# Shaping a minibinder against CheW

An isoleucine on one strand of CheW offers a binder two kinds of contact: a greasy side chain to lean on and a backbone available for hydrogen bonding. CheW, the target here, is a bacterial chemotaxis protein.

Target sequence: MKEAANIEQDPLTEDQHLQLVAFRLGREEYAVNILNVQEINRFSDITRVPNAPLYVEGVINLRGRVIPVMNLRTRFDLQDKTRDRESRIMVVDVDGMTFGILVDSVTEVLSVSSGGIKPPPALTPDKHSEYIKGISKNGDRLIILLDLEKLTGDNKGIRSDGNTN

Starting 75-residue minibinder: MTKSEYVKKIKELVKKISEDPELKKYLKKLESKDTIIAKYGTIQLQIYLLKNFPAEKIEEVMEILADFKKFLKNQ

Folding the sequences together gives this model.
Amino acid sequence: MKEAANIEQDPLTEDQHLQLVAFRLGREEYAVNILNVQEINRFSDITRVPNAPLYVEGVINLRGRVIPVMNLRTRFDLQDKTRDRESRIMVVDVDGMTFGILVDSVTEVLSVSSGGIKPPPALTPDKHSEYIKGISKNGDRLIILLDLEKLTGDNKGIRSDGNTN
Amino acid sequence: MTKSEYVKKIKELVKKISEDPELKKYLKKLESKDTIIAKYGTIQLQIYLLKNFPAEKIEEVMEILADFKKFLKNQ
Repeated sequence: MKEAANIEQDPLTEDQHLQLVAFRLGREEYAVNILNVQEINRFSDITRVPNAPLYVEGVINLRGRVIPVMNLRTRFDLQDKTRDRESRIMVVDVDGMTFGILVDSVTEVLSVSSGGIKPPPALTPDKHSEYIKGISKNGDRLIILLDLEKLTGDNKGIRSDGNTN
Repeated sequence: MTKSEYVKKIKELVKKISEDPELKKYLKKLESKDTIIAKYGTIQLQIYLLKNFPAEKIEEVMEILADFKKFLKNQ
């Protein structure tokens, strides 16, 4: 029988690690929590939707389910980019809402310390910073952590069945 | 399909594509009893395959990886 003292596993430390999927929009690198990511697809077959917000690229058919795809460049008022072989659709799920995010490329899964996440700089306009949970440094890279819940909060037309406040 | 059946099929399909040690590392994660580690490996495989191989070679394995991720979510 072992009376160990104690090296307990480290789940009780304050400094938890987040596993993120990193992706690029232009020269900047963003990330989201990997647990929100359902799959990553090569760009394909986006069907335009009339009267959708400009940042909604359209919809895709994901094995029988119609999923809206958000163009993050347009959402963040960045200049749009012609898609290429590196373009990806990241399918994410947030509170039961599934949608795709069109990104320039997906780079890797990385681990960051939650204590190492800093608030975004105050120099940016508040409108764009509302979708950012924080910024993390990973070596020489600055990774912008997105707040997926706030991205979907402005998309009432995507999930509304007359249940708007 | 069971978890074991998913993992076996994914391994067979990946072996037909490449013997890259990086792929073997991610495949091993799929076997983990920790569902969160298996989910990480699934996404890491998708990222690596999309980056390094043409669509024609990876289409089948990408689909079963997506089904496996959904299977893991329902565990």

That isoleucine is CheW's Ile40, and the binder meets the surrounding surface with its third and fourth helices. Each mutant is made from the best design so far and compared with it, and all mutations are in the binder. Every structure and binding effect described here is computed, and none is measured.

## 1. Tyr40Phe

The binder's Tyr40, in helix 3, rests against CheW's Gln19 and Ile34. What is the binding outcome of Tyr40Phe?

Prediction: A large reduction. Phe40 keeps the contact with Gln19 but loses Ile34. The hydroxyl may help position the ring in this particular design, and tyrosine stays.

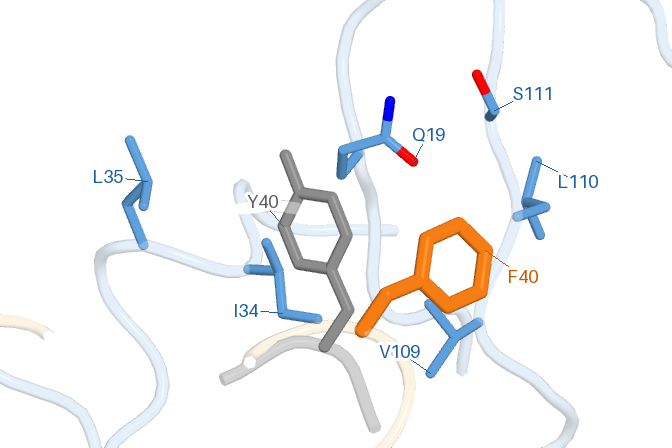
Tyr40Phe, with the old side chain gray, the new one orange and target residues, including Gln19, Ile34 and Val109, blue. These views use one predicted model apiece and draw its polar contacts as dashes; the text goes by what most predictions agree on, which may be fewer bonds.

## 2. Gln44Leu/Lys73Leu

The binder's Gln44, in helix 3, touches CheW's Val109, while Lys73, in helix 4, forms a salt bridge with CheW's Asp93. Does Gln44Leu/Lys73Leu retain, exceed or fall short of the starting design's binding?

Prediction: It falls far short. No reliable bound arrangement emerges, and the pair is dropped. Leucine cannot form the salt bridge, but the blame cannot be divided between the mutations.

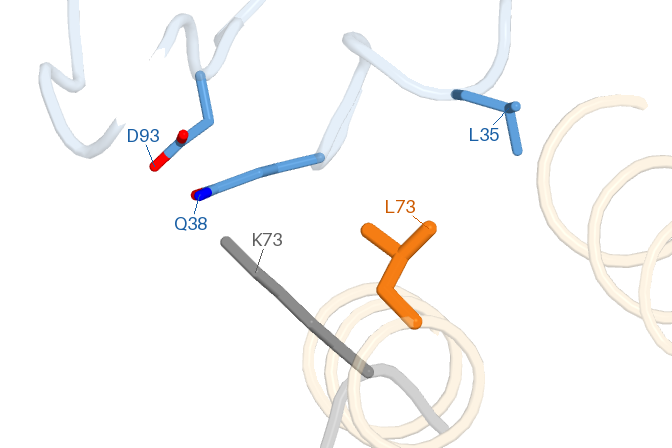
The Lys73Leu mutation beside CheW's Leu35, Gln38 and Asp93.

## 3. Ile47Phe

The binder's Ile47, in helix 3, nestles among CheW's Ile40, Val106 and Glu108. Would Ile47Phe make binding worse or better?

Prediction: Much worse. The mutant cannot be placed on CheW with any certainty. A rigid aromatic ring is probably too bulky for this spot, and isoleucine is kept.

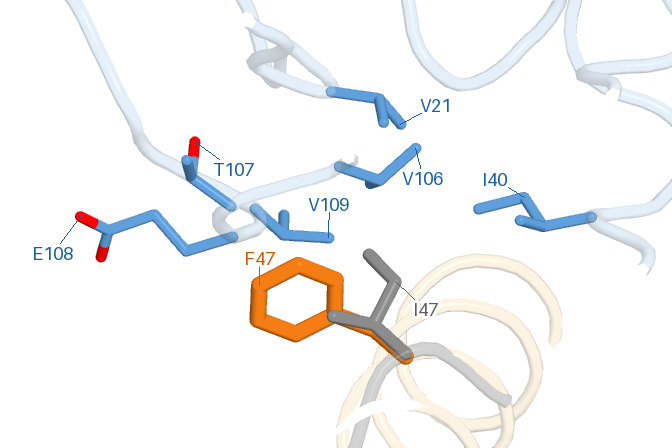
Ile47Phe laid onto the earlier design's pose, with CheW's Ile40, Val106 and Glu108.

## 4. Ala66Gly

The binder's Ala66, in helix 4, lies against CheW's Glu39. Is Ala66Gly likely to strengthen binding?

Prediction: No, it probably weakens it. Gly66 only grazes CheW's Glu39 and Arg63. Losing the methyl group removes some packing, and glycine's flexibility may also loosen the helix. Alanine remains.

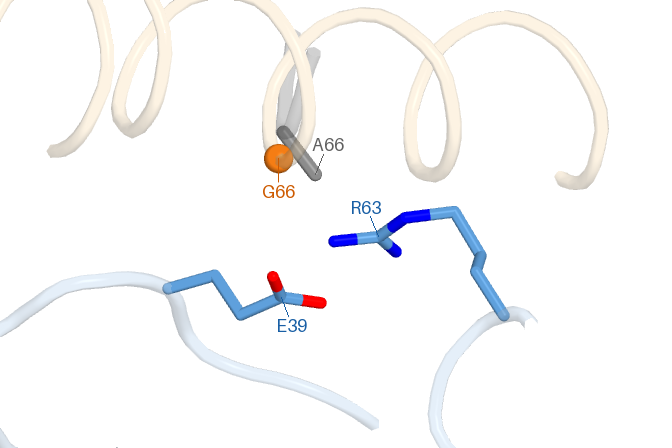
Ala66Gly beside CheW's Glu39 and Arg63.

## 5. Lys51Asp

The binder's Lys51, in helix 3, makes only glancing contact with CheW's Arg88. What does Lys51Asp do to binding?

Prediction: It improves it, and this mutant becomes the best design so far. Asp51 forms a salt bridge with Arg88, plausibly turning repulsion into attraction. Elsewhere, the binder's Tyr40 gains packing against CheW's Val109 and Leu110 and a hydrogen bond to the Val109 backbone, while the binder's Asp67 loses its salt bridge with CheW's Arg63.

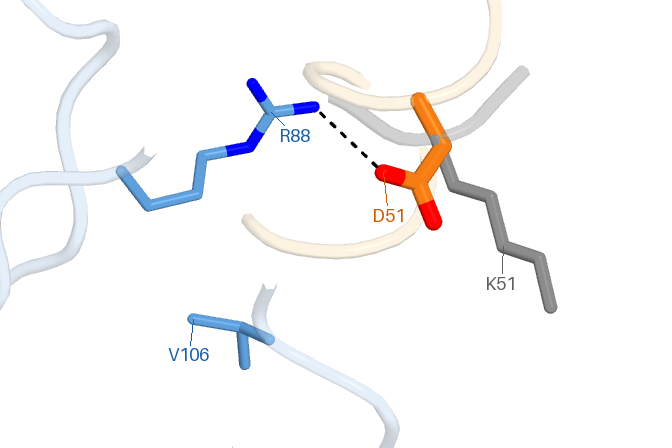
Lys51Asp beside CheW's Arg88 and Val106.

## 6. Asp51Ser

The binder's Asp51 now pairs with CheW's Arg88. Does Asp51Ser match, surpass or trail the binding of the best design so far?

Prediction: It trails by a wide margin. Ser51 merely brushes CheW's Arg88 and Val106, and the binder's Tyr40 loses contact with CheW's Leu110. A short, neutral side chain apparently cannot replace the charge pair, so Asp51 is carried forward.

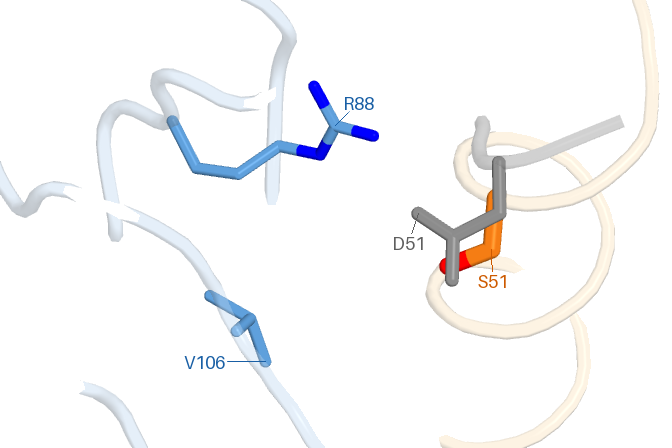
Asp51Ser beside CheW's Arg88 and Val106.

## 7. Lys73Leu

The binder's Lys73 still forms its salt bridge with CheW's Asp93. Would Lys73Leu on its own make binding worse or better?

Prediction: Worse. Leu73 gives up the salt bridge and scarcely reaches CheW's Leu35. So little hydrophobic contact seems poor compensation for the lost charge pair, and lysine stays.

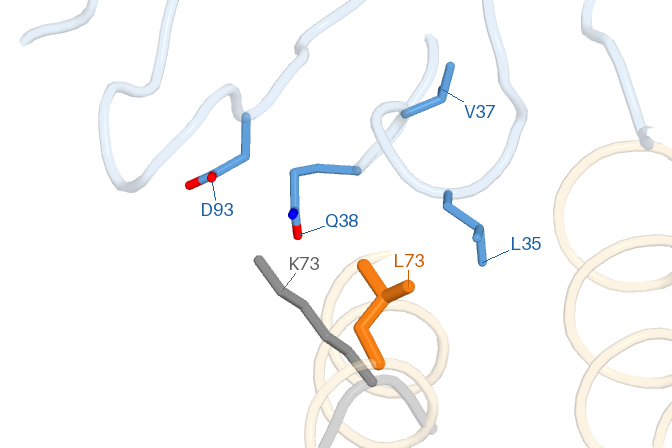
Lys73Leu with CheW's Leu35, Val37, Gln38 and Asp93.

## 8. Leu50Tyr/Asp51Asn

The binder's Leu50, in helix 3, sits against CheW's Ile40, Asn41, Arg42 and Arg88. Its backbone hydrogen-bonds to Arg88, the salt-bridge partner of the binder's Asp51. Is Leu50Tyr/Asp51Asn likely to strengthen binding?

Prediction: No, it probably weakens it greatly, and neither mutation is kept. Tyr50 touches CheW's Ile40, Asn41 and Arg42 and hydrogen-bonds to the Ile40 backbone, while Asn51 bonds to the backbone of CheW's Val106. Both let go of Arg88, which may be the main cost, though their effects cannot be separated.

Farther along the helix, the binder's Tyr40 loses its hydrogen bond to CheW's Val109 and its contact with Leu110. The binder's Ile43 trades CheW's Val109 for Val37.

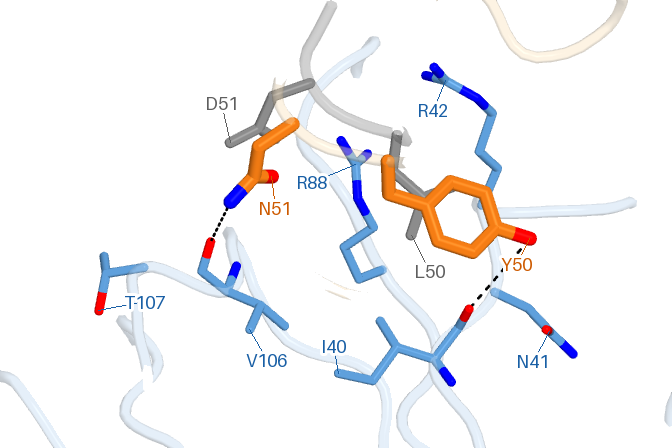
Leu50Tyr/Asp51Asn with CheW's Ile40, Asn41, Arg42, Arg88 and Val106.

## 9. Ala55Asp

The binder's Ala55, in helix 4, leans on CheW's Arg42. What is the binding outcome of Ala55Asp?

Prediction: No meaningful shift, so alanine stays. Asp55 keeps the packing and adds a salt bridge with Arg42. The attraction may only just repay the cost of pulling water away from the charged groups.

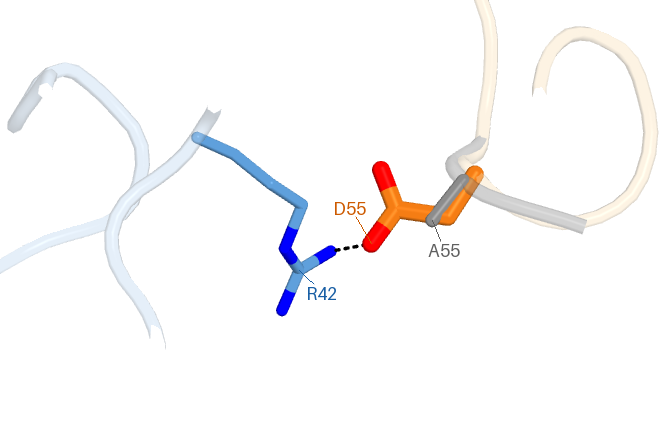
Ala55Asp beside CheW's Arg42.

## 10. Met62Leu

The binder's Met62, in helix 4, just skims CheW's Ile40. Does Met62Leu retain, exceed or fall short of the binding of the best design so far?

Prediction: It falls short, and methionine is kept. Leu62 has no lasting contact with CheW. Methionine's longer reach may matter, but so faint a contact does not fully explain the loss.

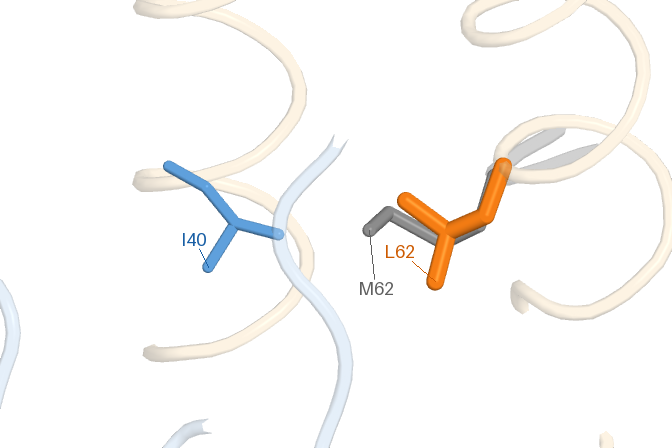
Met62Leu beside CheW's Ile40.

## 11. Ile47Leu

The binder's Ile47 remains seated against CheW's Ile40, Val106 and Glu108. Would Ile47Leu make this a worse binder or a better one?

Prediction: A much worse one, so isoleucine stays. Leu47 touches the same residues, but the backbone of the binder's Leu50 loses its hydrogen bond to CheW's Arg88. Leucine has the same size as isoleucine but branches farther from the backbone, which may nudge the helix. Together with Ile47Phe, this suggests that exact shape matters here.

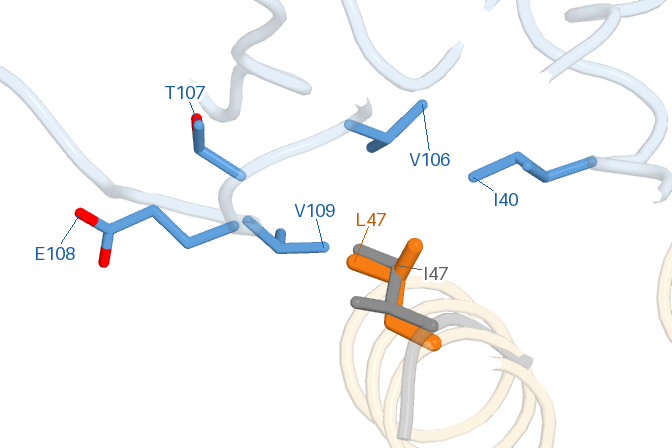
Ile47Leu with CheW's Ile40, Val106 and Glu108.

## 12. Val61Ala/Glu63Ile

In the binder's helix 4, Val61 makes no consistent contact with the target, and Glu63 lies against CheW's Arg63. Is Val61Ala/Glu63Ile likely to strengthen binding?

Prediction: Yes, likely, and both mutations join the best design so far. Ala61 stays clear of CheW, while Ile63 rests on the same arginine. Isoleucine may suit the hydrocarbon part of that side chain, and alanine may favor the helix. The contacts do not settle the cause, and neither mutation can be credited alone.

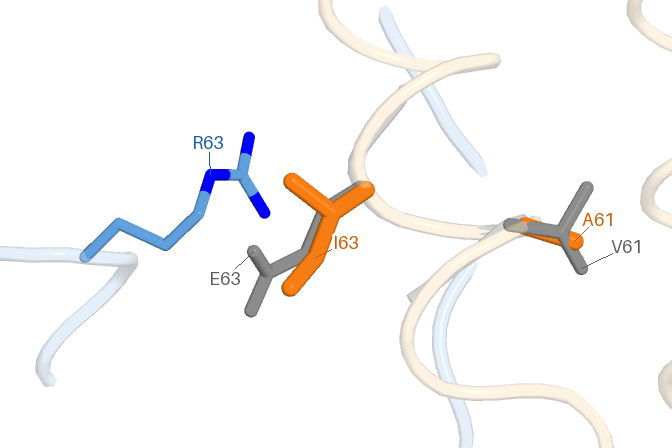
Val61Ala/Glu63Ile with CheW's Arg63.

## 13. Lys69Met

The binder's Lys69, in helix 4, hydrogen-bonds to the backbone of CheW's Ile34 and Val37 and lies along its Gln38. How does Lys69Met affect binding?

Prediction: It improves it, and the mutation is carried forward. Met69 keeps the Gln38 contact without the hydrogen bonds. Those bonds may not have repaid the cost of partly burying a charge, whereas methionine offers similar reach and is neutral.

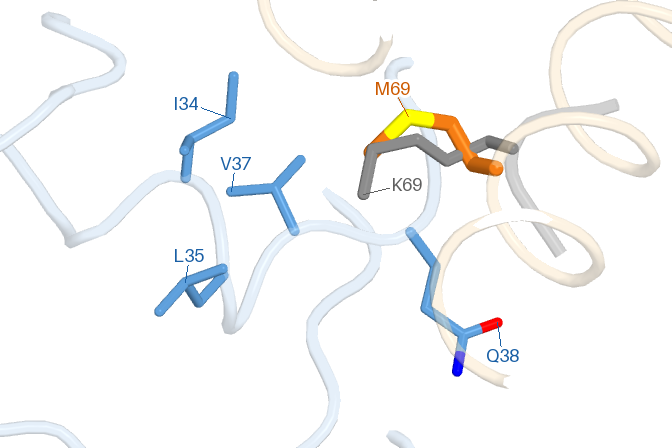
Lys69Met with CheW's Ile34, Leu35, Val37 and Gln38.

## 14. Tyr40Phe

The binder's Tyr40 now touches CheW's Gln19, Val109 and Leu110 and hydrogen-bonds to the Val109 backbone. Does Tyr40Phe retain, exceed or fall short of the binding of the best design so far?

Prediction: It retains it. Phe40 loses the hydrogen bond but keeps the packing, and with no gain, tyrosine stays. The same mutation is predicted to be very costly in the starting design, where it sacrifices contact with CheW's Ile34. Here the ring seems well seated without its hydroxyl.

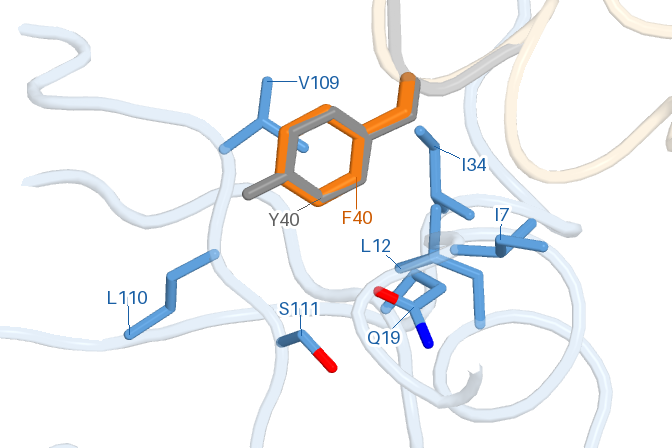
Tyr40Phe with CheW's Gln19, Ile34, Val109 and Leu110.

## 15. Phe53Lys

The binder's Phe53, in the loop between helices 3 and 4, hydrogen-bonds through its backbone to CheW's Arg42. Would Phe53Lys make binding worse or better?

Prediction: Neither better nor worse. Lys53 has no persistent contact with CheW, which suggests that the loop's hydrogen bond contributes little. The mutation is not adopted.

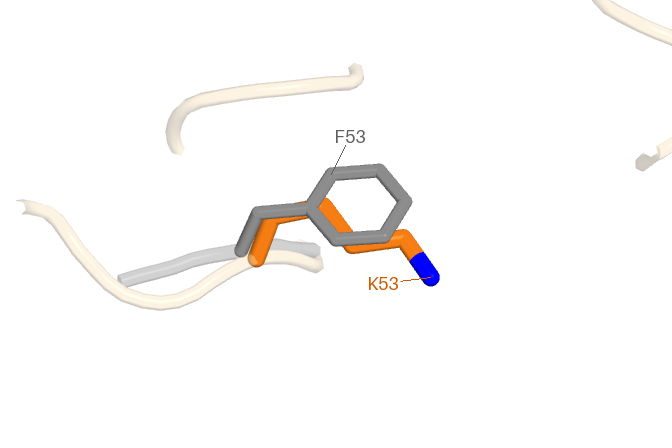
Phe53Lys, with no target residue near enough to be drawn.

## 16. Tyr40Trp

The binder's Tyr40 keeps its packing against CheW's Gln19, Val109 and Leu110 and its bond to the Val109 backbone. Is Tyr40Trp likely to strengthen binding?

Prediction: No, it is probably neutral. Trp40 preserves the packing and also reaches CheW's Ser111, but lacks the hydrogen bond. In this design the spot appears to accept aromatic rings of different sizes. Tyrosine remains.

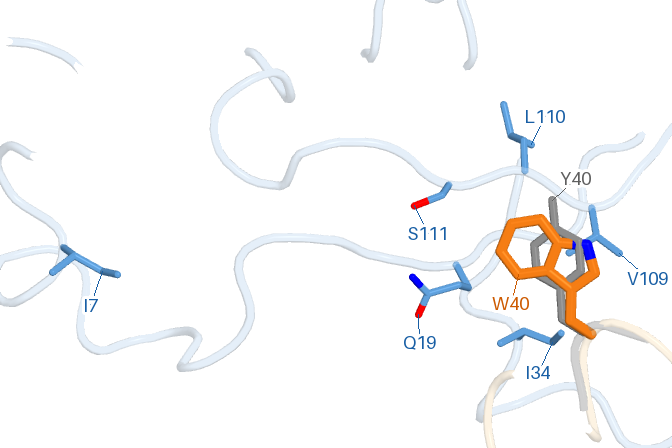
Tyr40Trp with CheW's Gln19, Val109, Leu110 and Ser111.

## 17. Phe53Met

The binder's Phe53 meets the target through its backbone hydrogen bond to CheW's Arg42. What is the binding outcome of Phe53Met?

Prediction: No meaningful shift, and phenylalanine stays. Like lysine, methionine here makes no regular contact with CheW, again suggesting that this loop position adds little to the interface.

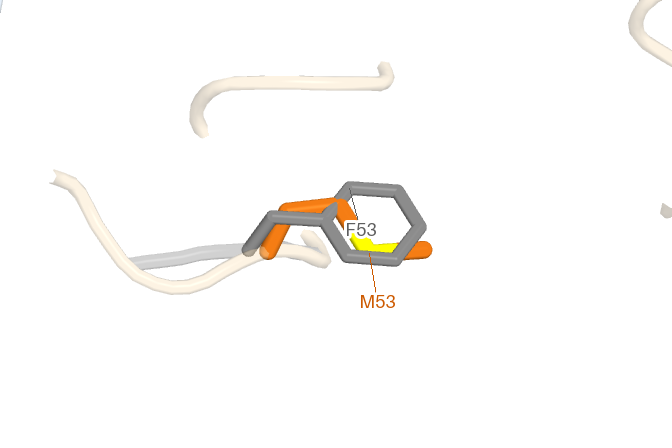
Phe53Met, with no CheW residue close enough to appear.

## 18. Ile43Phe/Ile47Tyr

In the binder's helix 3, Ile43 fits against CheW's Val21, Ile34 and Val109, and Ile47 against CheW's Ile40, Val106 and Glu108. Does Ile43Phe/Ile47Tyr match, surpass or trail the binding of the best design so far?

Prediction: It trails far behind and is discarded. No trustworthy bound structure emerges. The rings probably crowd a surface suited to smaller, branched side chains. That agrees with the other mutations at binder position 47, though the effect of Ile43Phe alone is unknown.

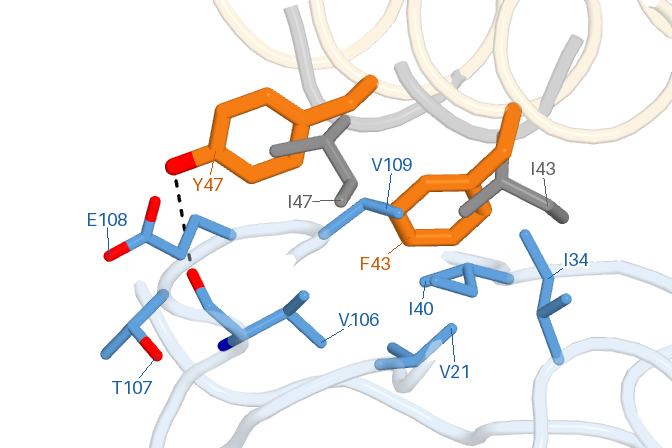
Ile43Phe/Ile47Tyr with CheW's Val21, Ile34, Ile40, Val106 and Val109.

## 19. Gln46Asn

The binder's Gln46, in helix 3, touches CheW's Glu39 and hydrogen-bonds to the backbone of CheW's Ile40. Would Gln46Asn make binding worse or better?

Prediction: Neither, so glutamine is kept. Asn46 preserves the hydrogen bond and rests against Ile40 in place of Glu39. Either amide seems able to reach the strand's backbone.

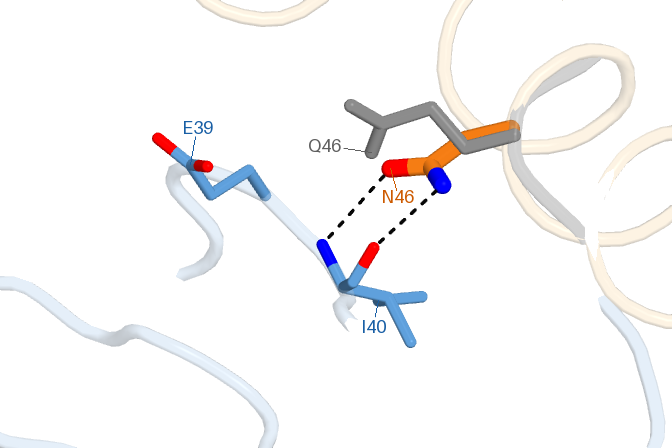
Gln46Asn beside CheW's Glu39 and Ile40.

## Which design comes out best?

The overall best carries Lys51Asp/Val61Ala/Glu63Ile/Lys69Met. It is predicted to bind far better than the starting design, and its interface is modelled with confidence.

Final sequence: MTKSEYVKKIKELVKKISEDPELKKYLKKLESKDTIIAKYGTIQLQIYLLDNFPAEKIEEAMIILADFMKFLKNQ

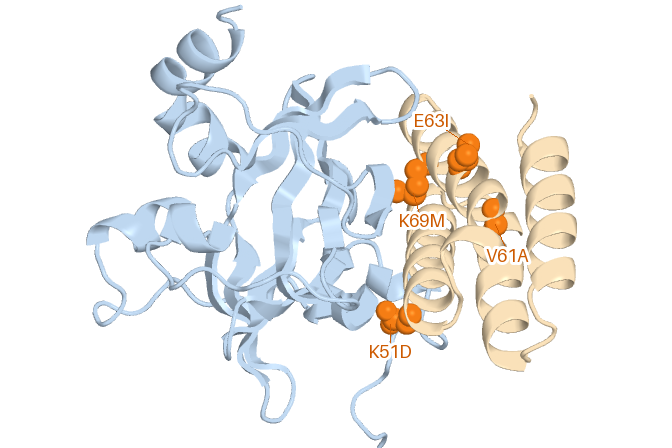
The whole final complex, with CheW pale blue, the binder pale orange and the side chains that differ from the start as orange spheres.

## What does CheW want from a binder?

The predictions favor a closely fitted hydrophobic face on helix 3, formed by the binder's Ile43, Ile47 and Leu50, with isoleucine preferred at 47 over everything tried. Beside it, they favor aspartate at binder position 51 to pair with CheW's Arg88. Either glutamine or asparagine serves at binder position 46, bonding to the backbone of CheW's Ile40. At binder position 40, tyrosine, phenylalanine and tryptophan fare alike in the final design, although the starting design strongly prefers tyrosine to phenylalanine.

On the binder's helix 4, the predictions favor methionine at 62 and 69, alanine at 66, and lysine at 73 opposite CheW's Asp93. The binder's Ala61 and Ile63 are supported only as a pair. Its positions 53 and 55 tolerate the substitutions tried without benefiting from them.

The predictions argue against aromatic bulk or altered branching at binder position 47, a neutral or positive residue facing CheW's Arg88, glycine at 66, and leucine at 62 or 73. They also caution against assuming that every polar contact helps: a new salt bridge to CheW's Arg42 brings no computed gain, while trading the hydrogen bonds of the binder's Lys69 for an uncharged methionine improves predicted binding.